Mutating a minibinder against a TonB C-terminal domain

An arginine on one of the target's strands stood out in this binding site, offering a positive charge to pair with and a long side chain to lean against. The target was a TonB C-terminal domain-containing protein from Tenacibaculum, and its partner was a 73-residue minibinder. Every structure and outcome here was computed, not measured in an experiment.

Target sequence: MKKTLLIVFALVSVLSYGQENGKNTNEPELREINLNETEKIKDVPFAIIEDVPVFPGCESESNSRDKKMCMNRMMRKHIITHFDVDLVNCLETEMVYNREKDIDEEKCKPVLSRGKKVIYIQFKIDQYGEVVDITVRAPHPRLEDEGRRIAELLPKMIPGKLKGKPVKVGYTLPITFRVR

Starting binder: MENLNVSPEVREEFEKALALYEKIPKGNYEADWAYLKIMYLIQQNAFGGGKYSDEELLKELKKAKKEFKKLLQ

The two are predicted to dock like this:
């Protein structure tokens, strides 16, 4: 169901005739919602869109390529800031008897094999710039939950556009880490 | 798909892989894993002007297609 995309609307201010009476410079952005139409709406991949979504702090980049690169940098910074590396070291626990203290202690149980691991997060940036439709795949359910949490912390963005109309844009974000 | 910075052969294989994936019932973990990997690889070529060669992309796309066909049996 959520794969059906909302149609990008052209920005049209219903109140545009008020501009000649000294209205301030900003026009409200008109959102077009085609709720009554059955047209199939397709997601636009980040790879092919020219008017890309703009991450906060990337507004000054001069072209689409530099905005895409800026988003990649900002996504990396977002991961570094929010990814709970301690979670990787303690995904599950077990009780272990401590003979010296004569008590059972809770200890972290290694559950992932050694080596490189990836969490894949896919989401869409909708016509309002909000992060929606989060899908996560990871080598452990708690890491899927962490990937979803990180995506939910993403800020609102300037939405991507196709032919001047805001569209829903898909983005795939990996988190790579090593189990030692 | 016409705007992808990849060869027509890569584009064709990508479209074939996506068509197979769409036939797999939602929530299949192995299918989703392979799908997300190829989506990421294609996305990376958009950033850096062809970070992956056509040969590398075709290899990964064919692996994903093989996985999807296996899951559809």
């Amino acid at each position: 169901m959520k794969k059906t995309l909302l149609i990008v609307f052209a920005l049209v201010s219903v109140l545009s005739y008020g501009q000649e009476n000294g209205k301030n410079t900003n026009e409200p952005e008109l959102r077009e919602i085609n709720l009554n139409e059955t047209e199939k709406i397709k997601d636009v991949p980040f790879a092919i869109i020219e008017d890309v979504p703009v991450f906060p702090g990337c507004e000054s980049e001069s072209n689409s390529r530099d905005k895409k690169m800026c988003m990649n940098r900002m996504m990396r910074k977002h991961i570094i800031t929010h990814f709970d590396v301690d979670l990787v070291n303690c995904l599950e626990t077990e009780m272990v008897y401590n003979r010296e203290k004569d008590i059972d202690e809770e200890k972290c149980k290694p559950v992932l094999s050694r080596g490189k691991k990836v969490i894949y997060i896919q989401f869409k940036i909708d016509q309002y710039g909000e992060v929606v439709d989060i899908t996560v795949r990871a080598p452990h359910p708690r890491l899927e939950d962490e990937g979803r949490r990180i995506a939910e912390l993403l800020p609102k963005m300037i939405p991507g556009k196709l032919k001047g109309k805001p569209v829903k844009v898909g983005y795939t974000l990996p988190i790579t880490f090593r189990v030692r | 798909m016409e705007n992808l910075n990849v060869s027509p052969e890569v584009r064709e294989e990508f479209e074939k892989a996506l068509a197979l994936y769409e036939k797999i019932p939602k929530g299949n973990y192995e299918a989703d894993w392979a799908y997300l990997k190829i989506m990421y690889l294609i996305q990376q070529n958009a950033f850096g002007g062809g970070k992956y060669s056509d040969e590398e992309l075709l290899k990964e796309l064919k692996k994903a297609k093989k996985e999807f066909k296996k899951l559809l049996q």

The binder's second helix supplied most of the starting interface. Its early turns surrounded that arginine, Arg137, its middle crossed the target's Tyr120 and Gln122, and its far end reached the target's Tyr171 and Phe46. Each candidate was made from the incumbent, the best design up to that point, and compared with it.

The first candidate put glutamate in place of Lys26, a loop residue with no lasting target contact, and asparagine in place of Tyr35, which rested on the target's Gln122 from the second helix. According to the prediction, it bound far worse than the incumbent. It could not be placed reliably on the target, but asparagine lacks tyrosine's broad ring and is a poor helix former, either of which may have mattered.

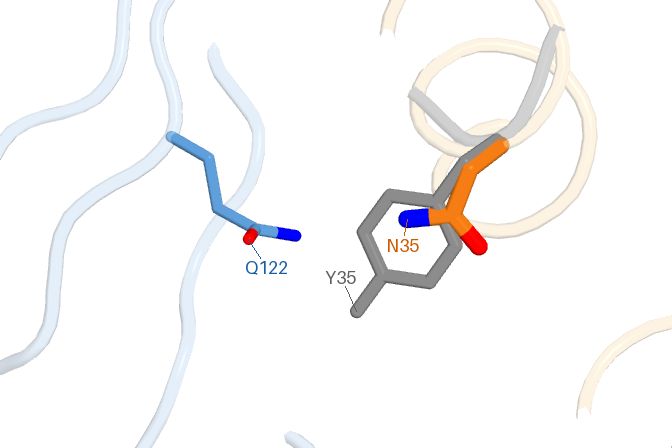
Asparagine in place of Tyr35 near target Gln122, overlaid on the earlier pose, with the old side chain gray, the new one orange and target residues blue. Each close-up shows one of several predicted models, with close polar atoms joined by dashes; only those that persist from model to model count as bonds in the text.

Next came methionine in place of Tyr21, serine in place of Asp32 and tyrosine in place of Lys37. Tyr21, in the first helix, had no regular target partner, Asp32 formed a salt bridge with the target's Arg137, and Lys37 grazed its Tyr120. The predicted outcome was a large loss of affinity. No dependable pose emerged, and the removal of the salt bridge was a plausible cause, though not an isolated one.

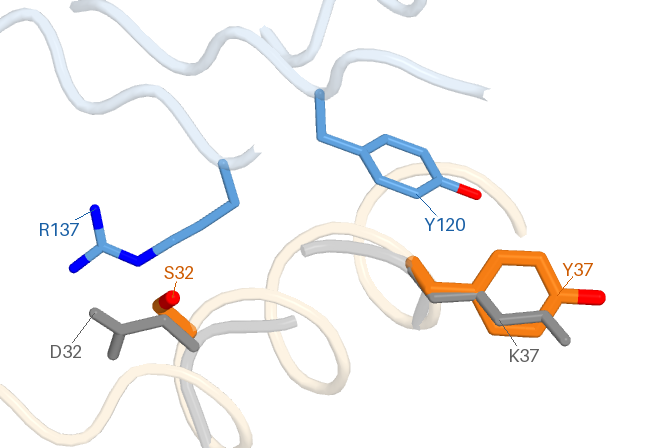
Serine in place of Asp32 and tyrosine in place of Lys37, overlaid on the earlier pose beside target Tyr120 and Arg137.

The third candidate had histidine in place of Gln43 and glutamine in place of Ala46, late in the second helix. Gln43 lay against the target's Tyr171 and Thr172, hydrogen bonding to the latter's backbone, while Ala46 touched target Ala47. This variant was expected to bind much less tightly. Its placement was uncertain, but a rigid histidine may have missed the backbone bond, or glutamine may have crowded position 46.

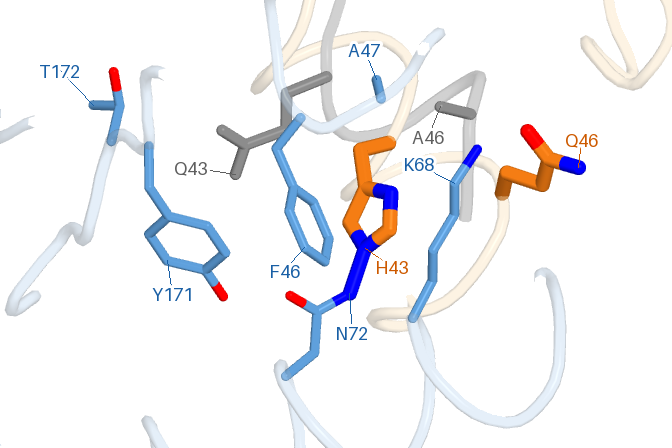
Histidine in place of Gln43 and glutamine in place of Ala46, with target Ala47, Tyr171 and Thr172.

Glutamate in place of Asp32 then lengthened the salt-bridging side chain, while valine in place of Leu36 shortened one that contacted the target's Tyr120, Gln122 and Arg137. The computed verdict was severely impaired binding, with no trustworthy pose. Keeping the negative charge was not enough here, perhaps because its reach changed or because valine, branched next to the backbone, sits poorly in helices.

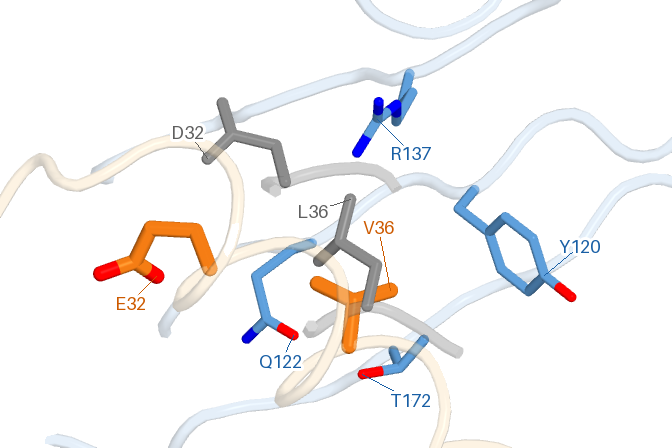
Valine in place of Leu36 and glutamate in place of Asp32, with target Tyr120, Gln122 and Arg137.

The fifth candidate combined threonine in place of Lys37, leucine in place of Ile42 and tryptophan in place of Phe47. Lys37 and Ile42 only brushed the target's Tyr120 and Ala47, respectively, whereas Phe47 nestled among its Phe46, Lys68, Asn72 and Tyr171. The prediction called binding worse. The complex was too uncertain to interpret, though tryptophan may have been too bulky for that niche.

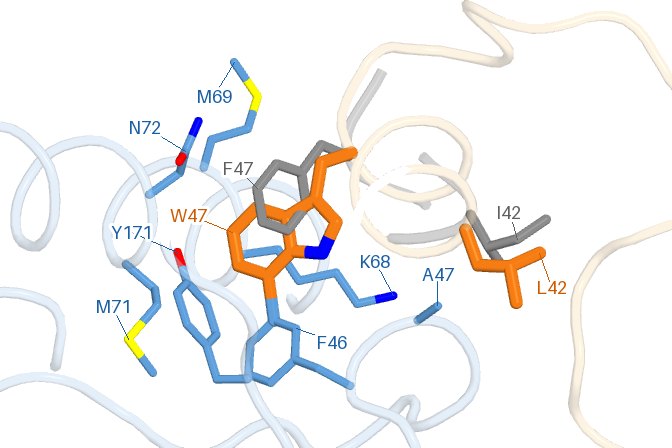
Tryptophan in place of Phe47 and leucine in place of Ile42, with target Phe46, Ala47, Lys68, Asn72 and Tyr171.

Glutamate in place of the loop residue Lys26 returned, now with asparagine in place of Asp32, the partner of target Arg137. The modelled complex seemed far more loosely bound and had no clear arrangement. Asparagine keeps aspartate's size without its charge, which pointed to the salt bridge, although the loop mutation could also have contributed.

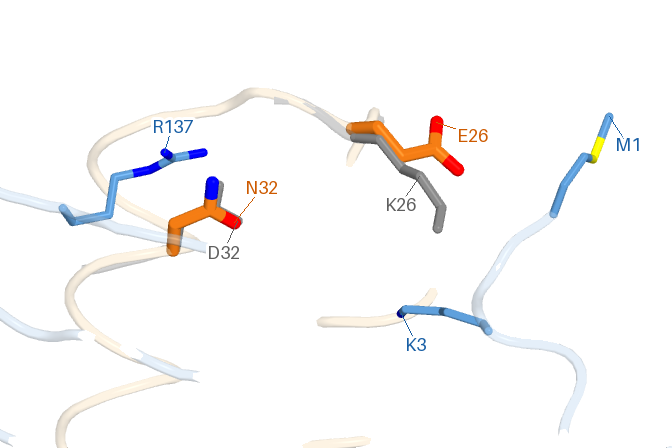
Glutamate in place of Lys26 and asparagine in place of Asp32, overlaid on the earlier pose with target Met1, Lys3 and Arg137.

The seventh candidate carried tryptophan in place of Tyr40, methionine in place of Gln43 and leucine in place of Phe47. Tyr40 lay across the target's Tyr120, Thr172 and Pro174, Gln43 bonded to its backbone, and Phe47 filled the niche by its Phe46. Binding was predicted to be far worse. No reliable structure separated the effects, but methionine could not have replaced glutamine's hydrogen bond.

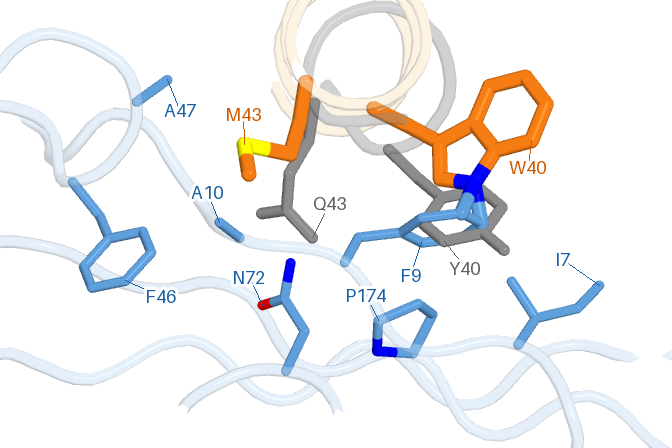
Methionine in place of Gln43 and tryptophan in place of Tyr40, with target Phe46, Ala47, Asn72 and Pro174.

Then came alanine in place of Leu36, which touched the target's Tyr120, Gln122 and Arg137, and serine in place of Ala46, which touched its Ala47. The predicted outcome was a gain of affinity, and both mutations entered the incumbent. Ala36 still met target Tyr120 and Gln122, and Ser46 still met Ala47. The binder shifted, bringing its Gln43 against target Phe46 and its Gln44 into a hydrogen bond with target Asn72. That reseating may have been the benefit.

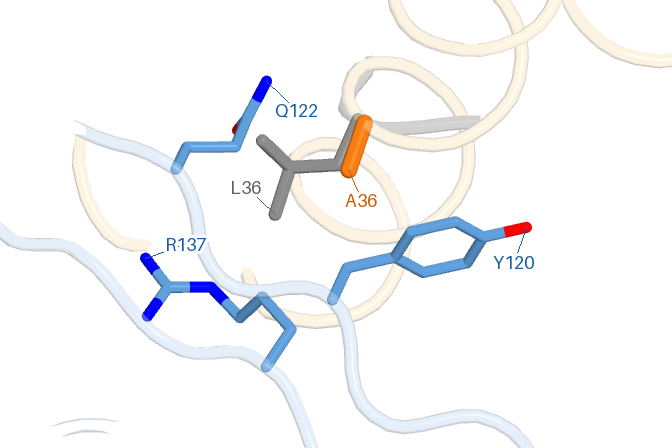
Alanine in place of Leu36, with target Tyr120, Gln122 and Arg137.

The ninth candidate put isoleucine in place of Tyr35, beside target Gln122, and glycine in place of Gln43, which now touched target Phe46 and Tyr171 while bonding to the Thr172 backbone. It was expected to bind far less tightly than the incumbent. Its position remained unresolved, but glycine removed the bonding side chain altogether and probably loosened the helix.

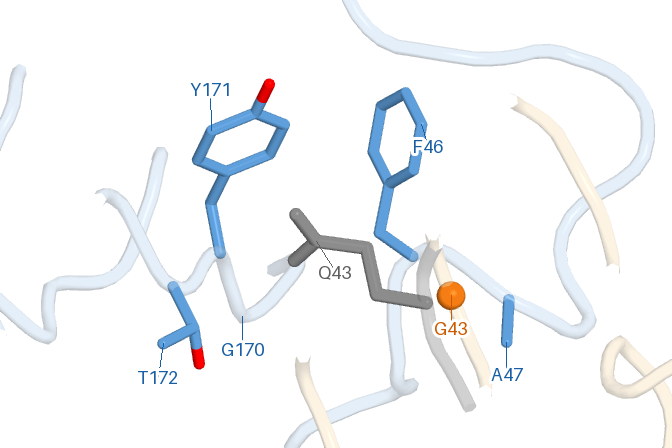
Glycine in place of Gln43, overlaid on the earlier pose with target Phe46, Tyr171 and Thr172.

Arginine in place of Leu4, a loop residue resting on target Ile48, was paired with isoleucine in place of the backbone-bonding Gln43. The computed verdict was a large impairment of binding, without a credible pose. Isoleucine's side chain cannot hydrogen bond, and a charged arginine may have been a poor partner for the oily Ile48.

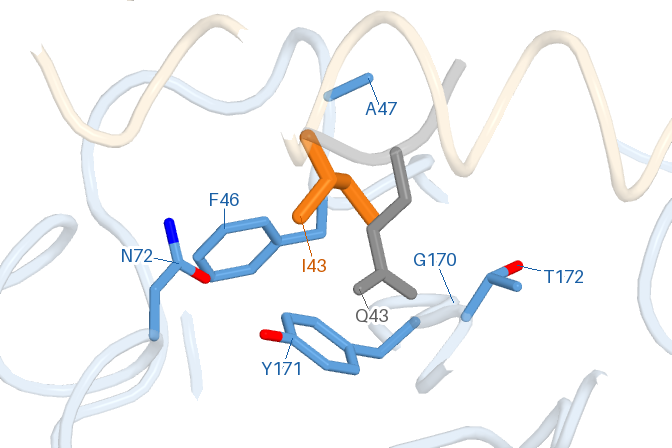
Isoleucine in place of Gln43, with target Phe46, Tyr171 and Thr172.

The eleventh candidate had phenylalanine in place of Glu2, in the opening loop, and tryptophan in place of Arg11, in the first helix. Neither old residue consistently reached the target. The prediction called binding worse. The pose moved and both new rings settled on target Ile48, so the added contacts did not explain the loss.

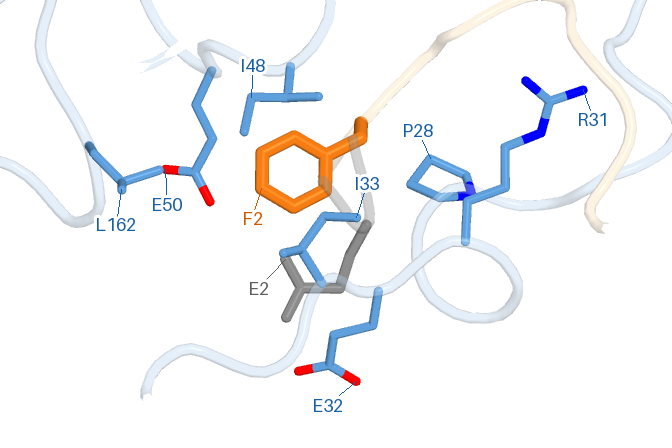
Phenylalanine in place of Glu2 near target Ile48 and Glu50, with the old binder overlaid on the new pose.

Next were isoleucine in place of Val6, a loop residue without a regular target partner, and arginine in place of Tyr29, which leaned on target Arg137 and hydrogen bonded to the backbone of target Ala138. The modelled complex seemed more tightly bound, and this became the incumbent.

Ile6 only skimmed target Ile48. Arg29 stayed against Arg137 and formed a salt bridge with target Glu144, which may have outweighed the repulsion between the arginines. The binder also moved, setting its Arg11 on target Ile48 and its Phe14 and Met39 on target Pro45, while giving up some contacts, including Gln44's hydrogen bond.

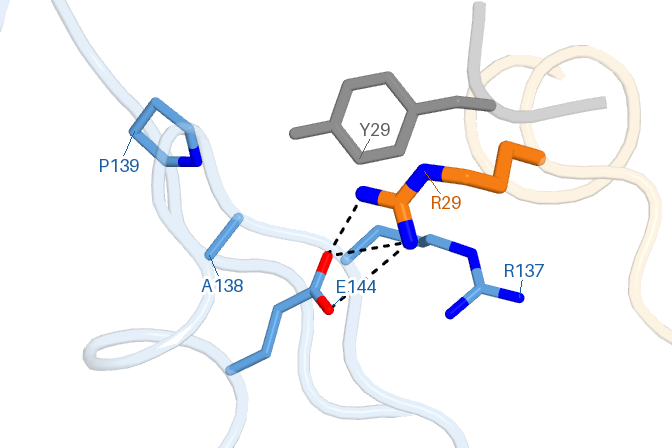
Arginine in place of Tyr29, with target Arg137, Ala138, Pro139 and Glu144.

The thirteenth candidate put valine in place of Lys37, at the fringe of target Tyr120, and leucine in place of Tyr40, which lay on target Tyr120 and Pro174. It was expected to bind about as well as the incumbent and was not kept. In a shifted pose, Leu40 held the same partners and added target Thr172, Val37 stayed marginal, and the binder's Trp33 left target Val118. Position 40 apparently did not require a ring.

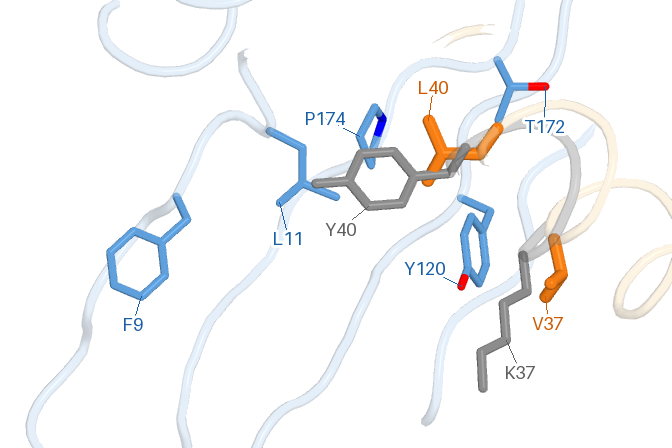
Leucine in place of Tyr40 and valine in place of Lys37, with target Tyr120, Thr172 and Pro174.

Aspartate in place of Tyr35 came with glycine in place of Ala36. Both old residues touched target Gln122, and Ala36 also met target Tyr120. The computed verdict was heavily impaired binding, with no convincing placement. Adjacent poor helix formers may have weakened the helix while stripping away packing surface.

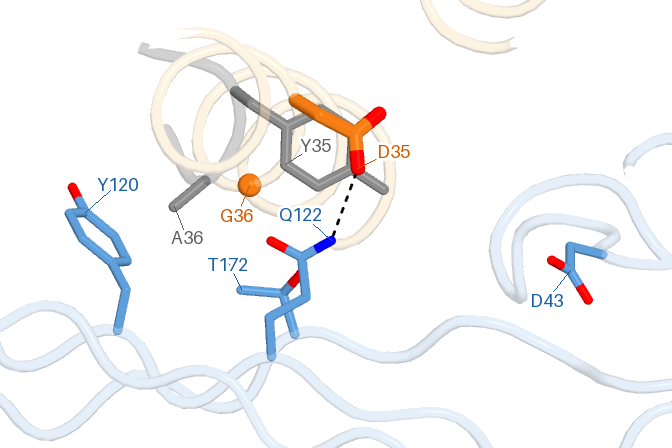
Glycine in place of Ala36 and aspartate in place of Tyr35, with target Tyr120 and Gln122.

The fifteenth candidate had asparagine in place of Phe47, then among the target's Phe46, Lys68 and Asn72, and aspartate in place of Gly48, a loop residue with no persistent contact. The prediction called binding far worse. Asn47 retained only target Lys68, Asp48 found no partner, and the binder's Arg29 came off target Arg137. A small polar side chain probably could not fill the space the ring had left.

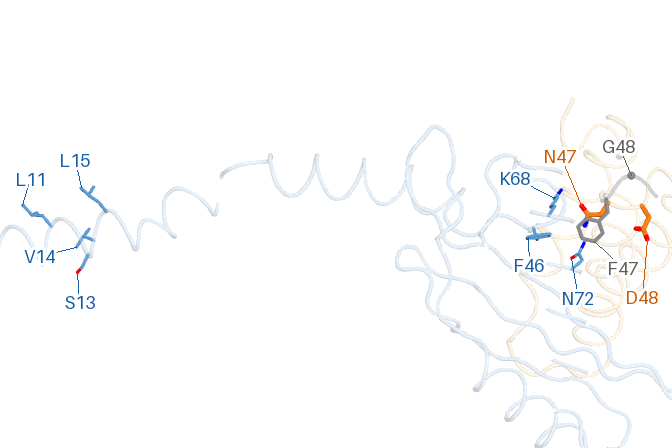
Asparagine in place of Phe47 and aspartate in place of Gly48, with target Phe46, Lys68 and Asn72.

Phenylalanine in place of Ala36 was tried with glutamine in place of Tyr40. Both old residues touched the target's Tyr120, with Ala36 also on its Gln122 and Tyr40 on its Pro174. The modelled complex seemed more tightly bound, and the pair was carried forward.

Phe36 spanned target Tyr120, Gln122, Thr135 and Arg137, while Gln40 kept tyrosine's partners and added target Thr172. The binder's Lys37 and Met39 gained contacts, though Trp33 and Tyr35 lost some. A flat ring covering the strands was a likely advantage, perhaps accommodated by the slimmer residue one turn away.

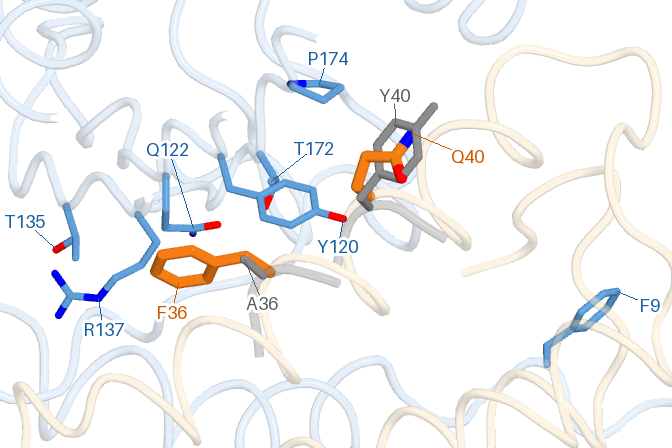
Phenylalanine in place of Ala36 and glutamine in place of Tyr40, with target Tyr120, Gln122, Thr135, Arg137, Thr172 and Pro174.

The seventeenth candidate combined threonine in place of Ala34, alanine in place of Met39 and glutamine in place of Leu41. Of these second-helix residues, only Met39 steadily engaged the target, at Pro45, Gly170, Tyr171 and Thr172. According to the prediction, the variant bound better, and it became the incumbent.

Ala39 hardly reached target Thr172, and Thr34 and Gln41 stayed out of the interface. The binder's Ser46 gained a hydrogen bond to target Lys68, but some packing was lost elsewhere and its Glu22 approached the like-charged target Asp43. The contacts did not clearly account for the gain.

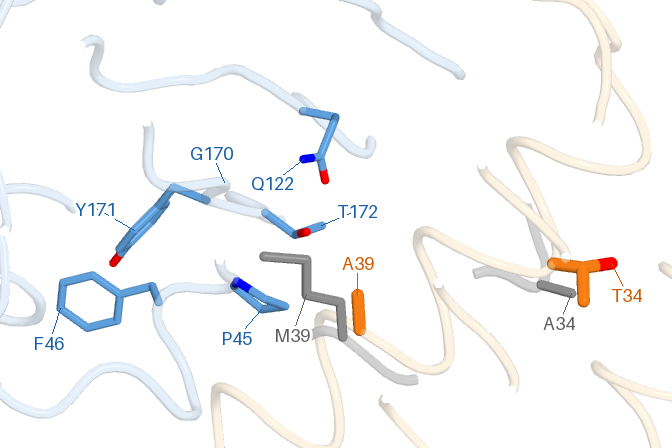
Alanine in place of Met39 and threonine in place of Ala34, with target Pro45, Gly170, Tyr171 and Thr172.

Another candidate put asparagine in place of Gly27, a loop residue grazing target Arg137, and isoleucine in place of Phe36, which covered target Tyr120, Gln122, Thr135 and Arg137. The predicted outcome was a loss of affinity. Ile36 reached only Tyr120 and Gln122, and the binder's Lys37 slipped off Tyr120. Reduced coverage and isoleucine's branching near the backbone may both have contributed.

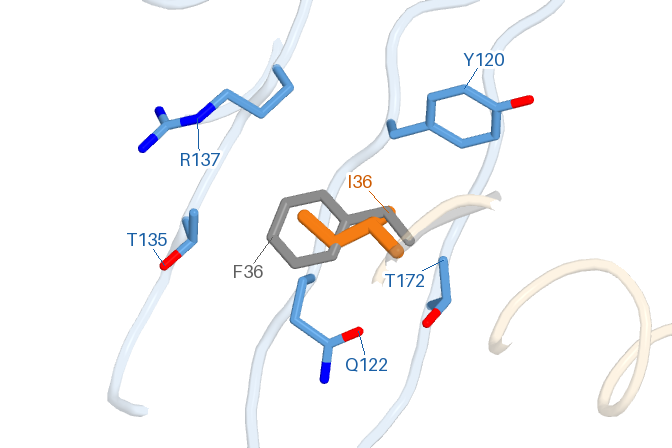
Isoleucine in place of Phe36, with target Tyr120, Gln122, Thr135 and Arg137.

The best design overall was therefore the seventeenth candidate, predicted to bind far better than the start and with a confidently modelled interface. It had accumulated Ile6, Arg29, Thr34, Phe36, Ala39, Gln40, Gln41 and Ser46.

Final binder: MENLNISPEVREEFEKALALYEKIPKGNREADWTYFKIAQQIQQNSFGGGKYSDEELLKELKKAKKEFKKLLQ

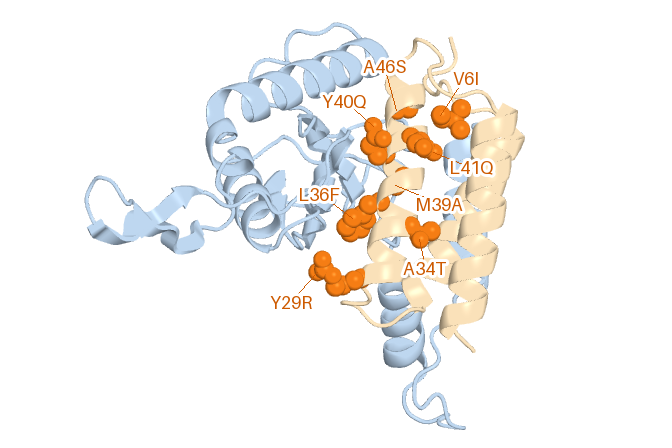
The whole final complex, with the target pale blue, the binder pale orange and side chains that differ from the start as orange spheres.

Because mutations always came in groups, the lessons for single positions remained inferences. Around the target's Arg137, the predictions favored a binder with aspartate at 32 for the salt bridge and arginine at 29 to reach target Glu144, beside the never-mutated Trp33. Over the strands they favored phenylalanine at 36 with glutamine at 40, although alanine at 36 and leucine at 40 also served. Farther along, they favored a small residue at 39, glutamine at 43 for the backbone of target Thr172, serine at 46 for target Lys68, and phenylalanine at 47 against target Phe46. The binder's opening loop and first helix added packing on target Pro45 and Ile48.

The predictions went against every candidate that replaced the binder's Asp32, Tyr35, Gln43 or Phe47, or put glycine, valine or isoleucine at 36. They also disfavored adding large rings at binder positions 2 and 11, even though both reached the target.